User: A cysteine sits in a loop of my target, with a phenylalanine and a pair of prolines right after it. The protein is a DsbD domain-containing protein-disulfide reductase from Flavobacteriaceae, and I have a 68-residue minibinder for it.

Target sequence: MNYRLLIILLFITSEIGWAQKTEILTDLINKVELASNTLEESSPNHMDPLALKATLVWSEDKSQLAIIMKATLLEGWHIYAYVPETQPYIASDMRLILPKGITKIKDWENPYSTPYENGIYIYEGTIVFVQYCSVNSFKKGDVITTGLYYQTCDIRKCFPPETKTISLVLD

Starting binder: QYDDDDDEDGGRPWMDPGEMRAMVQELRAPFRRARAQNPDLARDRRRFRREFRRRLERMQRRWFKEHQ

Predicted structure:
Amino acid sequence: MNYRLLIILLFITSEIGWAQKTEILTDLINKVELASNTLEESSPNHMDPLALKATLVWSEDKSQLAIIMKATLLEGWHIYAYVPETQPYIASDMRLILPKGITKIKDWENPYSTPYENGIYIYEGTIVFVQYCSVNSFKKGDVITTGLYYQTCDIRKCFPPETKTISLVLD
Amino acid sequence: QYDDDDDEDGGRPWMDPGEMRAMVQELRAPFRRARAQNPDLARDRRRFRREFRRRLERMQRRWFKEHQ
Repeated sequence: MNYRLLIILLFITSEIGWAQKTEILTDLINKVELASNTLEESSPNHMDPLALKATLVWSEDKSQLAIIMKATLLEGWHIYAYVPETQPYIASDMRLILPKGITKIKDWENPYSTPYENGIYIYEGTIVFVQYCSVNSFKKGDVITTGLYYQTCDIRKCFPPETKTISLVLD
Repeated sequence: QYDDDDDEDGGRPWMDPGEMRAMVQELRAPFRRARAQNPDLARDRRRFRREFRRRLERMQRRWFKEHQ
């Protein structure tokens, strides 16, 4: 029996097929970290406890981009990252509309959440959501629409769930 | 001392956690009865959870609309 030839063939085939076009470029990751830290915070208030800003960042070779949303919550207010079925609150949801030729790479990178009561997880303070995308093609003036659906609460009050959206123009 | 200072919210409707929990309990009673009468519904827990969450969101939306 000639198992030595079979072992060699298995090693050869395992090396050939693993170039992944979906890997996120390191220069884009570094630019996202910088942009996340420098993107200006908005000023929330008691009538509107969540303020949202967004921007986009390109890889050096223009083959990828990232969408960055920075949410700033008023002190003492939070939104929900995860809500068990028995709990009344509405979990946050990221919204995205991409033009033709642009597709997501993986799902949103969410900020760290903290445990709350009854198996709930929340976001507080200043938080950042990131979505990486591959760019096969685009037209000057194409629009990315990004948004956050959320419900804000403090210890006494919950406001209705609502959506904030931001349009980002490709140029 | 500050519990009556609701004008800080600009007149936006809001619910306290107790009201929100009561809404959950109101919704759970008919779902609990339906499960007891139809044991086959208990097998599809994921679908049951989705329907419960969907109805809860509608109840909240209706309440807020009525209290604007």

How does the binder sit on it?

Model: The structures and binding effects here all come from computation, not from laboratory measurement. That cysteine is the target's C158, and it shares a backbone hydrogen bond with the binder's M15. The binder's helices 1 and 3 meet around P88, in another target loop. Each step is compared with the reference, the best design so far, which for now is the starting binder.

User: Is binding preserved, improved or reduced following R12->K, R53->L and L56->F?

Model: Greatly reduced, by prediction. In the reference, the binder's loop residue R12 hydrogen-bonds to the target's M47 backbone, lies against F159 and forms a salt bridge with E162. On binder helix 3, R53 hydrogen-bonds to the backbone of target E85, Q87 and Y89, while L56 touches P88. Leucine cannot make those hydrogen bonds, but the variant has no reliable placement, so the cause stays open.

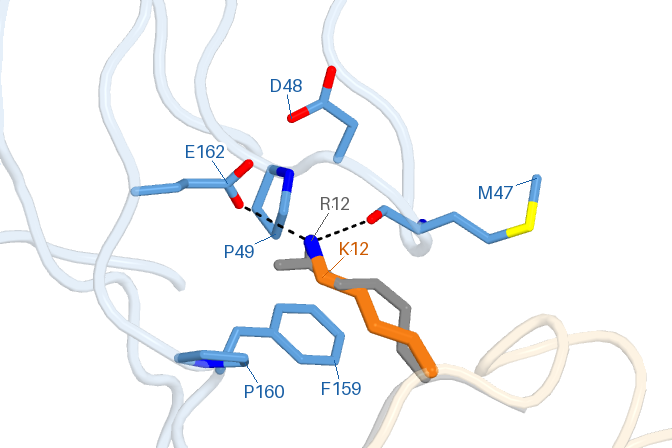
R12->K near target M47, F159 and E162, with the old side chain gray, the new one orange and target residues blue. Throughout, dashed lines are the polar contacts of just the one model drawn; a bond that most other predictions lack is treated as absent in the text.

User: What consequence do R12->K, M20->I and F64->L have for binding?

Model: Predicted binding becomes much weaker, and the model cannot settle on a complex. The binder's M20, on helix 1, normally rests against target P88, Y89 and C158, while F64, on helix 3, covers F159, P160 and P161. Both replacements have less reach. Lysine keeps R12's charge but lacks its flat, hydrogen-bonding guanidinium group. Any of these could contribute.

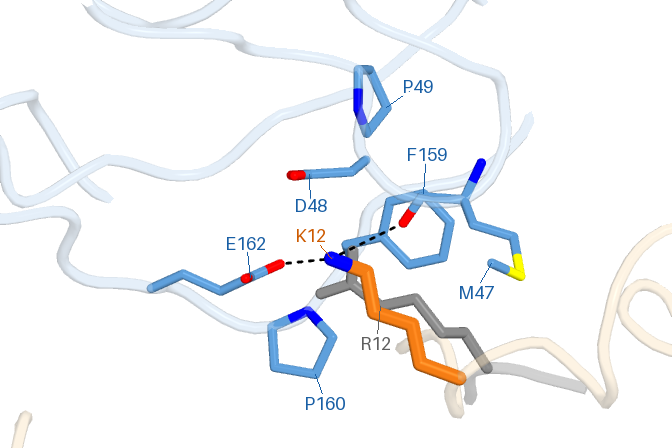
R12->K beside target M47, D48, P49, F159, P160 and E162.

User: I need a binder at least as good as the reference. Does Y2->T with R53->V and F64->L clear that bar?

Model: No, its predicted binding falls short. Binder position 2 makes no lasting contact either way. V53 gives up arginine's backbone hydrogen bonds and touches only target I90, which the binder's Q60 stops touching. L64 retains P160 but loses F159 and P161. The smaller side chains plausibly leave both target loops less well held.

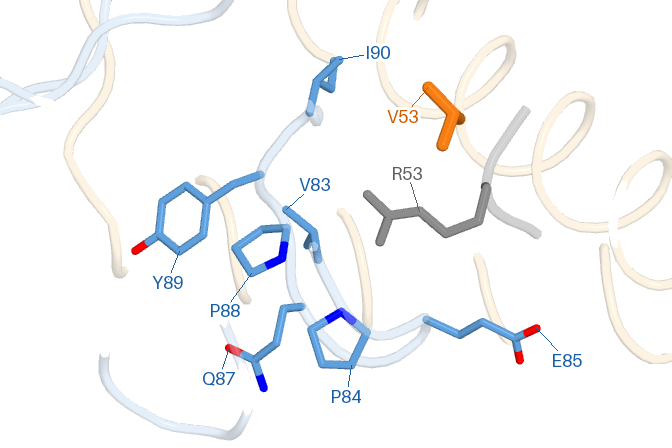
R53->V next to target E85, Q87, Y89 and I90.

User: Do G10->A, R12->H and F52->D preserve, improve or reduce binding?

Model: They sharply reduce predicted binding, leaving no dependable pose. The binder's G10 only grazes target M47. Histidine is shorter than arginine and mostly neutral, so it is a poor stand-in for the salt bridge to target E162. On helix 3, F52 lies against target E85, where aspartate might be repelled.

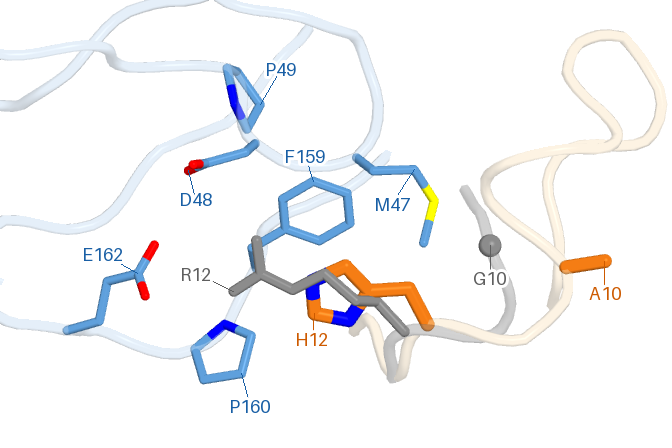
R12->H and G10->A near target M47, F159 and E162.

User: What happens with D16->P, R53->E and E57->P?

Model: Binding is expected to become far weaker, with no clear pose to inspect. The binder's D16 only brushes target R156. Glutamate at 53 cannot donate arginine's hydrogen bonds. Proline at 57 removes a side chain that touches target I90 and hydrogen-bonds to Y149, and it may also kink helix 3.

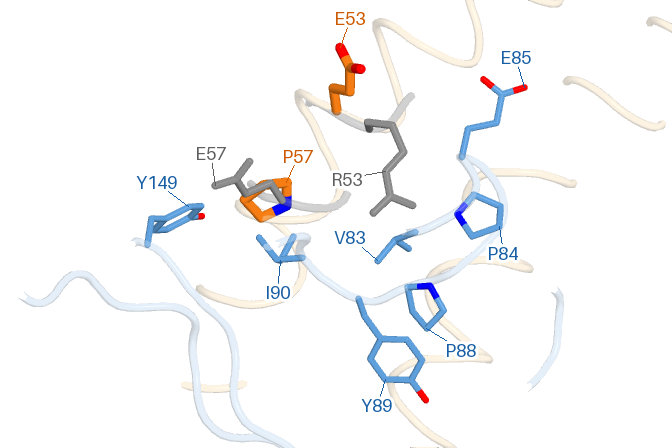
R53->E and E57->P beside target E85, Y89, I90 and Y149.

User: Does the variant with P17->L, R21->F and R49->Y at least match the reference?

Model: Yes, it is predicted to surpass it, and it becomes the new reference. On helix 1, P17 only skims the target, whereas L17 packs against target Y89, R156 and K157 and forms a backbone hydrogen bond with R156. Unlike proline, leucine has a backbone NH to donate. F21 keeps the contact with target P88 and adds Q87.

On helix 3, Y49 gives up a salt bridge with target E85, but lies along P84 and E85 and hydrogen-bonds to the V83 backbone. Broader packing probably helps, though no one mutation can claim the gain.

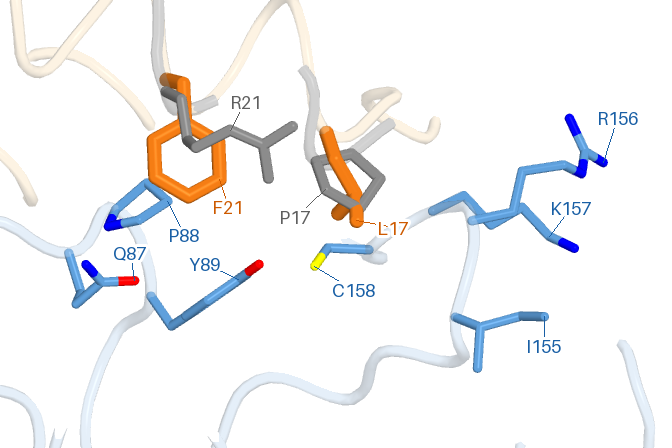
P17->L and R21->F against target Q87, P88, Y89, R156 and K157.

User: Is binding preserved, improved or reduced following W14->A?

Model: Essentially preserved, in the prediction. Alanine in this binder loop touches target K157 and F159 just as tryptophan does, which suggests that the large ring adds little. The reference is unchanged.

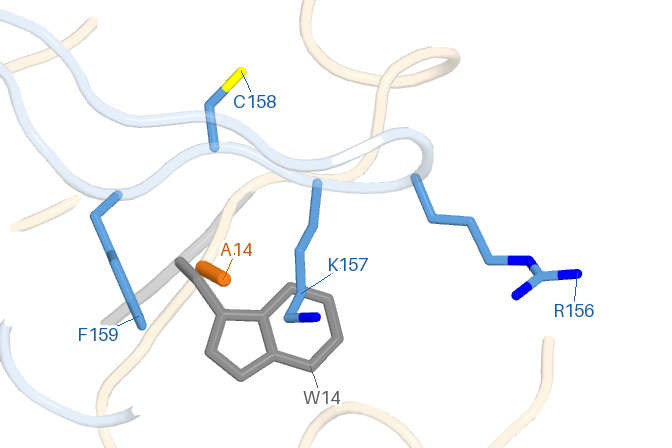
W14->A beside target R156, K157, C158 and F159.

User: What consequence does combining W14->A with V24->H and F64->Y have?

Model: Predicted binding becomes stronger, and all three carry forward into the reference. On helix 1, V24 touches only target P88, while H24 spans T86, Q87 and P88 and hydrogen-bonds to the E85 backbone, a bond that the binder's R53 loses. Y64 stays on target F159 and P160, lets go of P161 and adds hydrogen bonds to the C158 and F159 backbone.

A14 keeps the same contacts and is neutral alone, so the gain probably comes from H24, Y64 or both. Each offers a ring for packing and a polar group for exposed backbone.

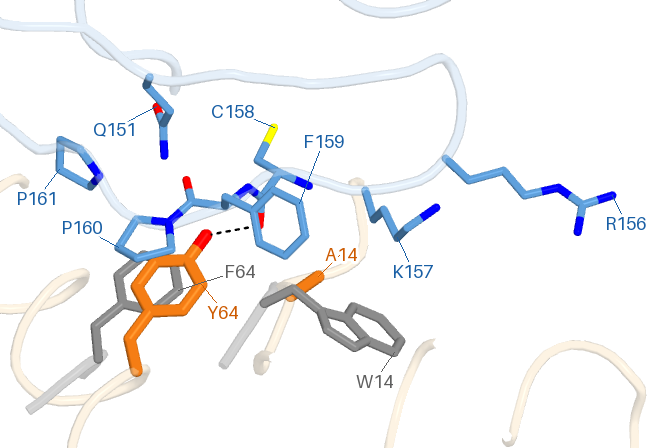
F64->Y and W14->A around target K157, C158, F159 and P160.

User: Is a binder with R12->Q, H24->T and Y64->I at least as good as that reference?

Model: No, it is predicted to fall far short, and its placement is uncertain. Glutamine has no charge to pair with target E162, threonine may be too short to reach the E85 backbone, and isoleucine has no hydroxyl for the C158 and F159 backbone. With all three changed together, the loss cannot be apportioned.

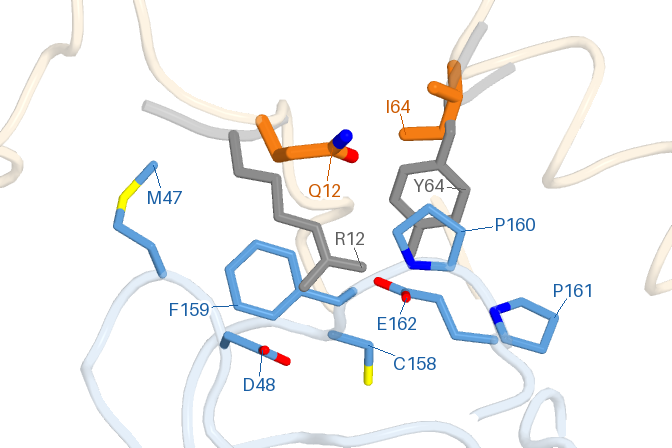
R12->Q and Y64->I near target M47, C158, F159 and E162.

User: Does Y2->D preserve, improve or reduce binding?

Model: Predicted binding is about the same. Neither residue, near the binder's N-terminus, stays in contact with the target, which may be why so large a chemical change is tolerated. The reference keeps Y2.

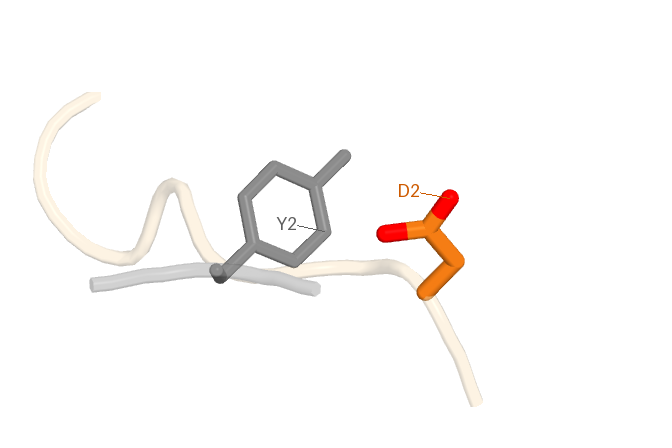
Y2->D, with the old binder laid onto the new pose and no target residue close enough to draw.

User: What effect does D9->I have?

Model: Almost none on predicted binding. The binder's D9 forms a salt bridge with target K157 in the starting design, but has no persistent contact in the reference, and neither does isoleucine. A hydrogen bond from binder R61 to target Y149 disappears at no evident cost. The mutation is not kept.

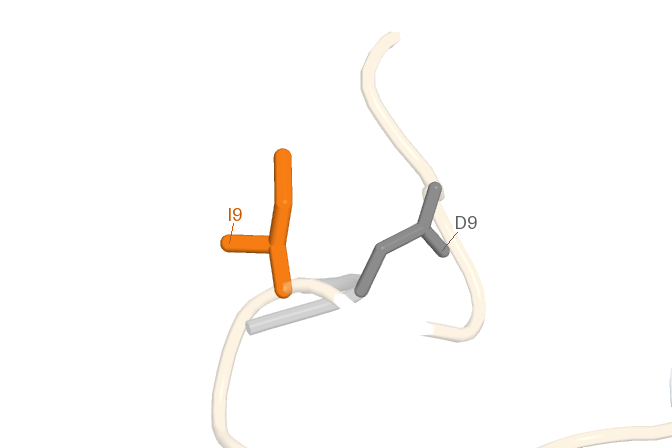
D9->I, with no target residue near enough to be shown.

User: Do H24->M, R28->L and Y64->I together clear the bar set by the reference?

Model: No, the prediction puts them far below it, without a trustworthy pose. The binder's R28, on helix 1, only brushes target E85 and T86. Methionine and isoleucine can pack, but neither can replace the hydrogen bonds that H24 and Y64 make to the target backbone. Hydrophobic bulk alone may not be enough here.

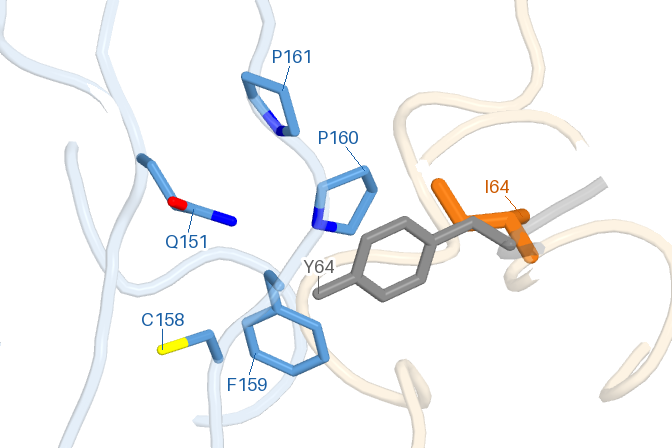
Y64->I near target C158, F159 and P160, with the variant laid onto the earlier design's pose.

User: Is binding preserved, improved or reduced following R53->F?

Model: Improved, according to the prediction, and F53 joins the reference. Arginine's hydrogen bonds to the backbone of target Q87 and Y89 give way to a ring lying against V83, P84 and E85. The binder's R32 gains a salt bridge with E85 and its F48 packs there too, while Y49 shifts from E85 to target Y82. Binder R61 loses its hydrogen bond to target Y149.

This mutation comes alone, so the credit is its own. A broad ring seems to fit this loop better than arginine does. The earlier variants with leucine, valine or glutamate here lack such a ring, though they also carry other mutations.

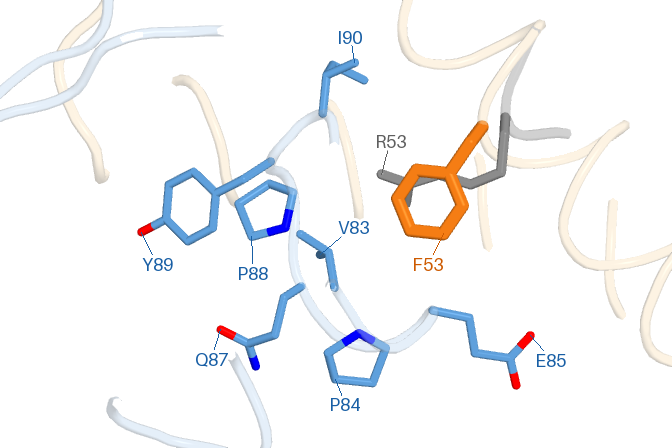
R53->F beside target V83, P84, E85, Q87 and Y89.

User: What consequence do Y49->H, F53->S and E57->W have?

Model: Modelled binding becomes much weaker. H49 touches target E85 but loses Y82 and V83, including the backbone hydrogen bond, and little S53 only grazes I90. The binder's R32 and F52 lose hold of E85, and its R61 loses a hydrogen bond to the P161 backbone. W57 keeps the hydrogen bond to target Y149 and adds P161, and binder H24 gains a bond to the Q87 backbone. These additions apparently cannot offset the lost aromatic packing.

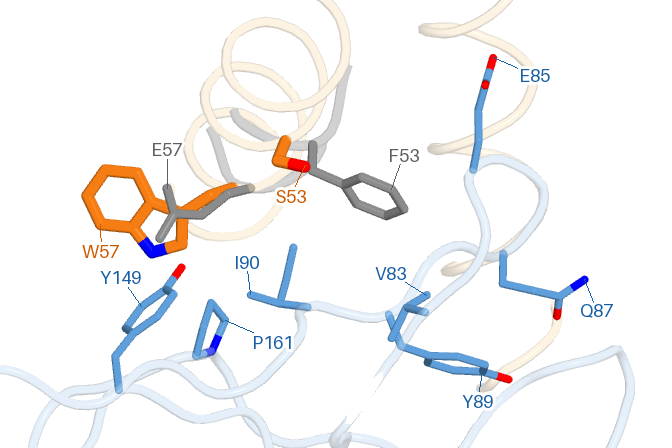
E57->W and F53->S among target V83, E85, I90, Y149 and P161.

User: I still need to match the reference. Does D9->M with L17->I and Y64->H manage it?

Model: No, it misses by a wide margin in the prediction. M9 has no stable contact, and I17 retains all of leucine's. H64, however, touches only target P160, losing the packing on F159 and the hydrogen bonds to the C158 and F159 backbone. Elsewhere, binder Y49 slips from target Y82 and V83 toward E85, and R32 loses its salt bridge. Histidine's shorter reach is the likeliest cause, although it is not tested alone.

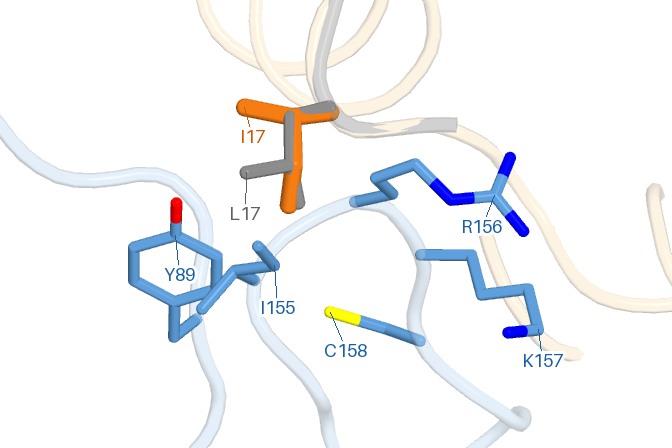
L17->I against target Y89, R156 and K157.

User: Do D9->E, L17->E and Q60->N preserve, improve or reduce binding?

Model: They reduce predicted binding greatly, and no convincing complex emerges. Binder position 9 has no regular contact to lose. E17 puts a charge where leucine packs against target Y89, R156 and K157, which could be costly despite the basic neighbors. On helix 3, Q60 hydrogen-bonds to target Q151 and the P88 backbone, and asparagine may be too short to bridge them.

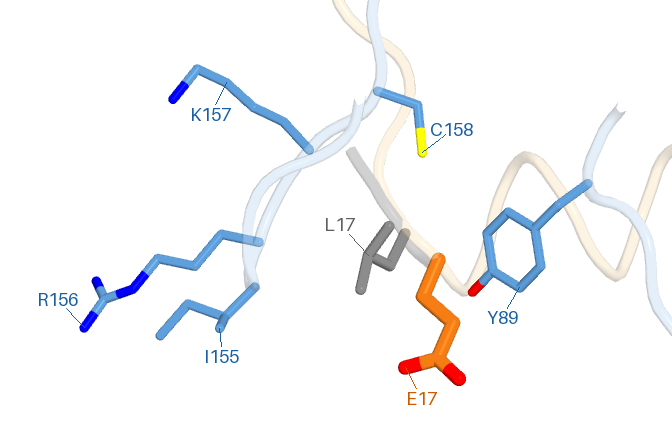
L17->E near target Y89, I155, R156, K157 and C158.

User: What does R33->E do to binding?

Model: Predicted binding is about unchanged. Neither side chain at this helix 1 position engages the target. The neighboring R32 loses its salt bridge with target E85, and binder Y49 stops packing against V83, so neither contact appears essential. The reference keeps R33.

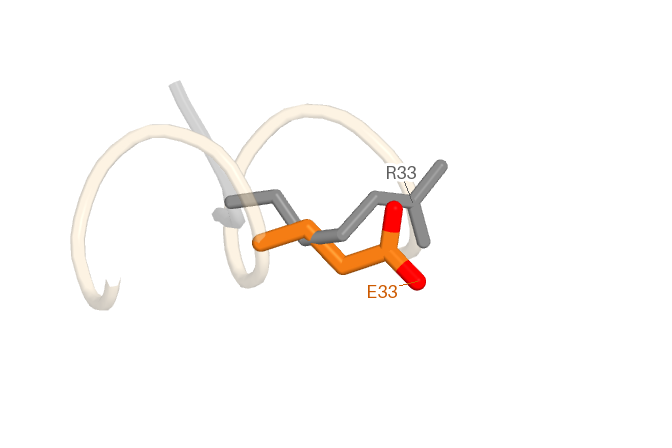
R33->E, with no target residue within drawing range.

User: Does the variant with F48->I, Y49->L and Y64->K clear the bar?

Model: No, its expected binding falls far short. On helix 3, I48 loses contact with target E85. L49 touches E85 instead of Y82 and V83, and loses the backbone hydrogen bond. K64 holds only P160. The binder's L17, F21 and R32 also lose contacts with target K157, Q87 and E85, respectively. Removing three rings seems to loosen the interface broadly.

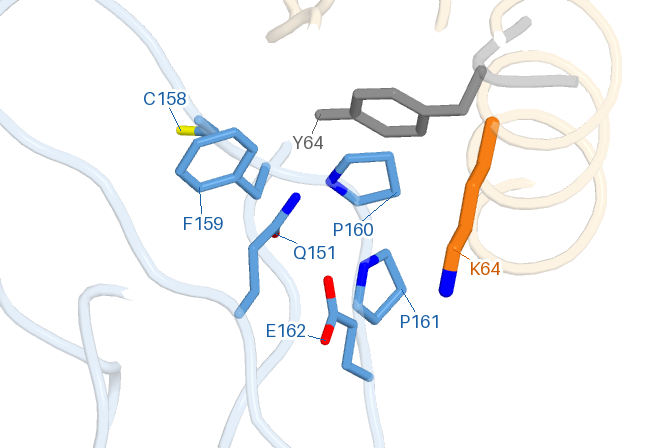
Y64->K beside target C158, F159, P160 and E162.

User: Is binding preserved, improved or reduced following D7->E?

Model: Roughly preserved, by prediction. D7, in the binder's N-terminal loop, has no lasting contact, and the longer glutamate merely brushes target H46, probably too lightly to matter. The reference stays as it is.

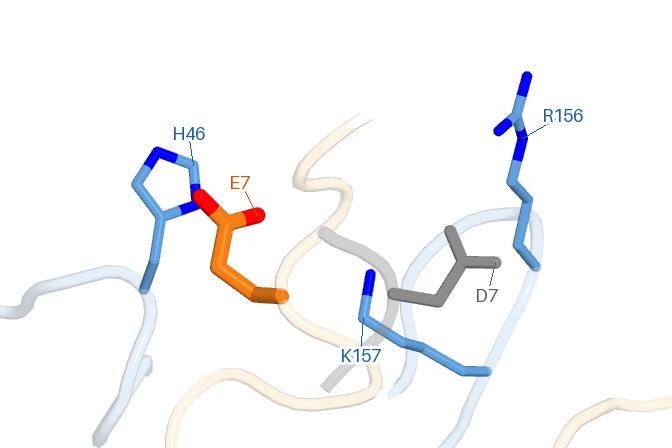
D7->E near target H46, R156 and K157.

User: Which design comes out best, and what does this target want?

Model: The best is the reference established by R53->F. It carries W14->A, P17->L, R21->F, V24->H, R49->Y, R53->F and F64->Y. Its predicted binding is far better than the starting binder's, and its interface is modelled with confidence.

Final binder: QYDDDDDEDGGRPAMDLGEMFAMHQELRAPFRRARAQNPDLARDRRRFYREFFRRLERMQRRWYKEHQ

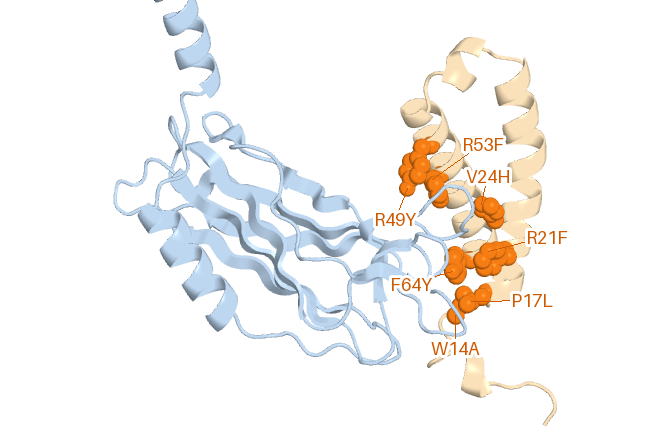
The whole final complex, with the target pale blue, the binder pale orange and side chains that differ from the start as orange spheres.

The predictions favor a binder that covers two target loops with packing side chains while hydrogen-bonding to their backbone. Along the target's Y82 to I90, that means aromatic rings at binder positions 21, 48, 49, 52 and 53, with F53 the only one supported by a single mutation. Binder M20 and L56 rest on P88, H24 reaches the E85 backbone, and Q60 bridges P88 and Q151.

Along the target's R156 to E162, the predictions favor a hydrophobic residue with a free backbone NH at binder position 17, tyrosine at 64, and arginine at 12 to pair with E162. The binder's M15 pairs with C158 through its backbone. Binder positions 2, 7, 9, 14 and 33 tolerate the single mutations tried.

They argue against replacing R12, putting a small or acidic residue at 53, or trading away the combined ring and hydrogen bond at 24, 49 and 64. Those warnings come from combined mutations, so the overall pattern is firmer than the case against any single substitution.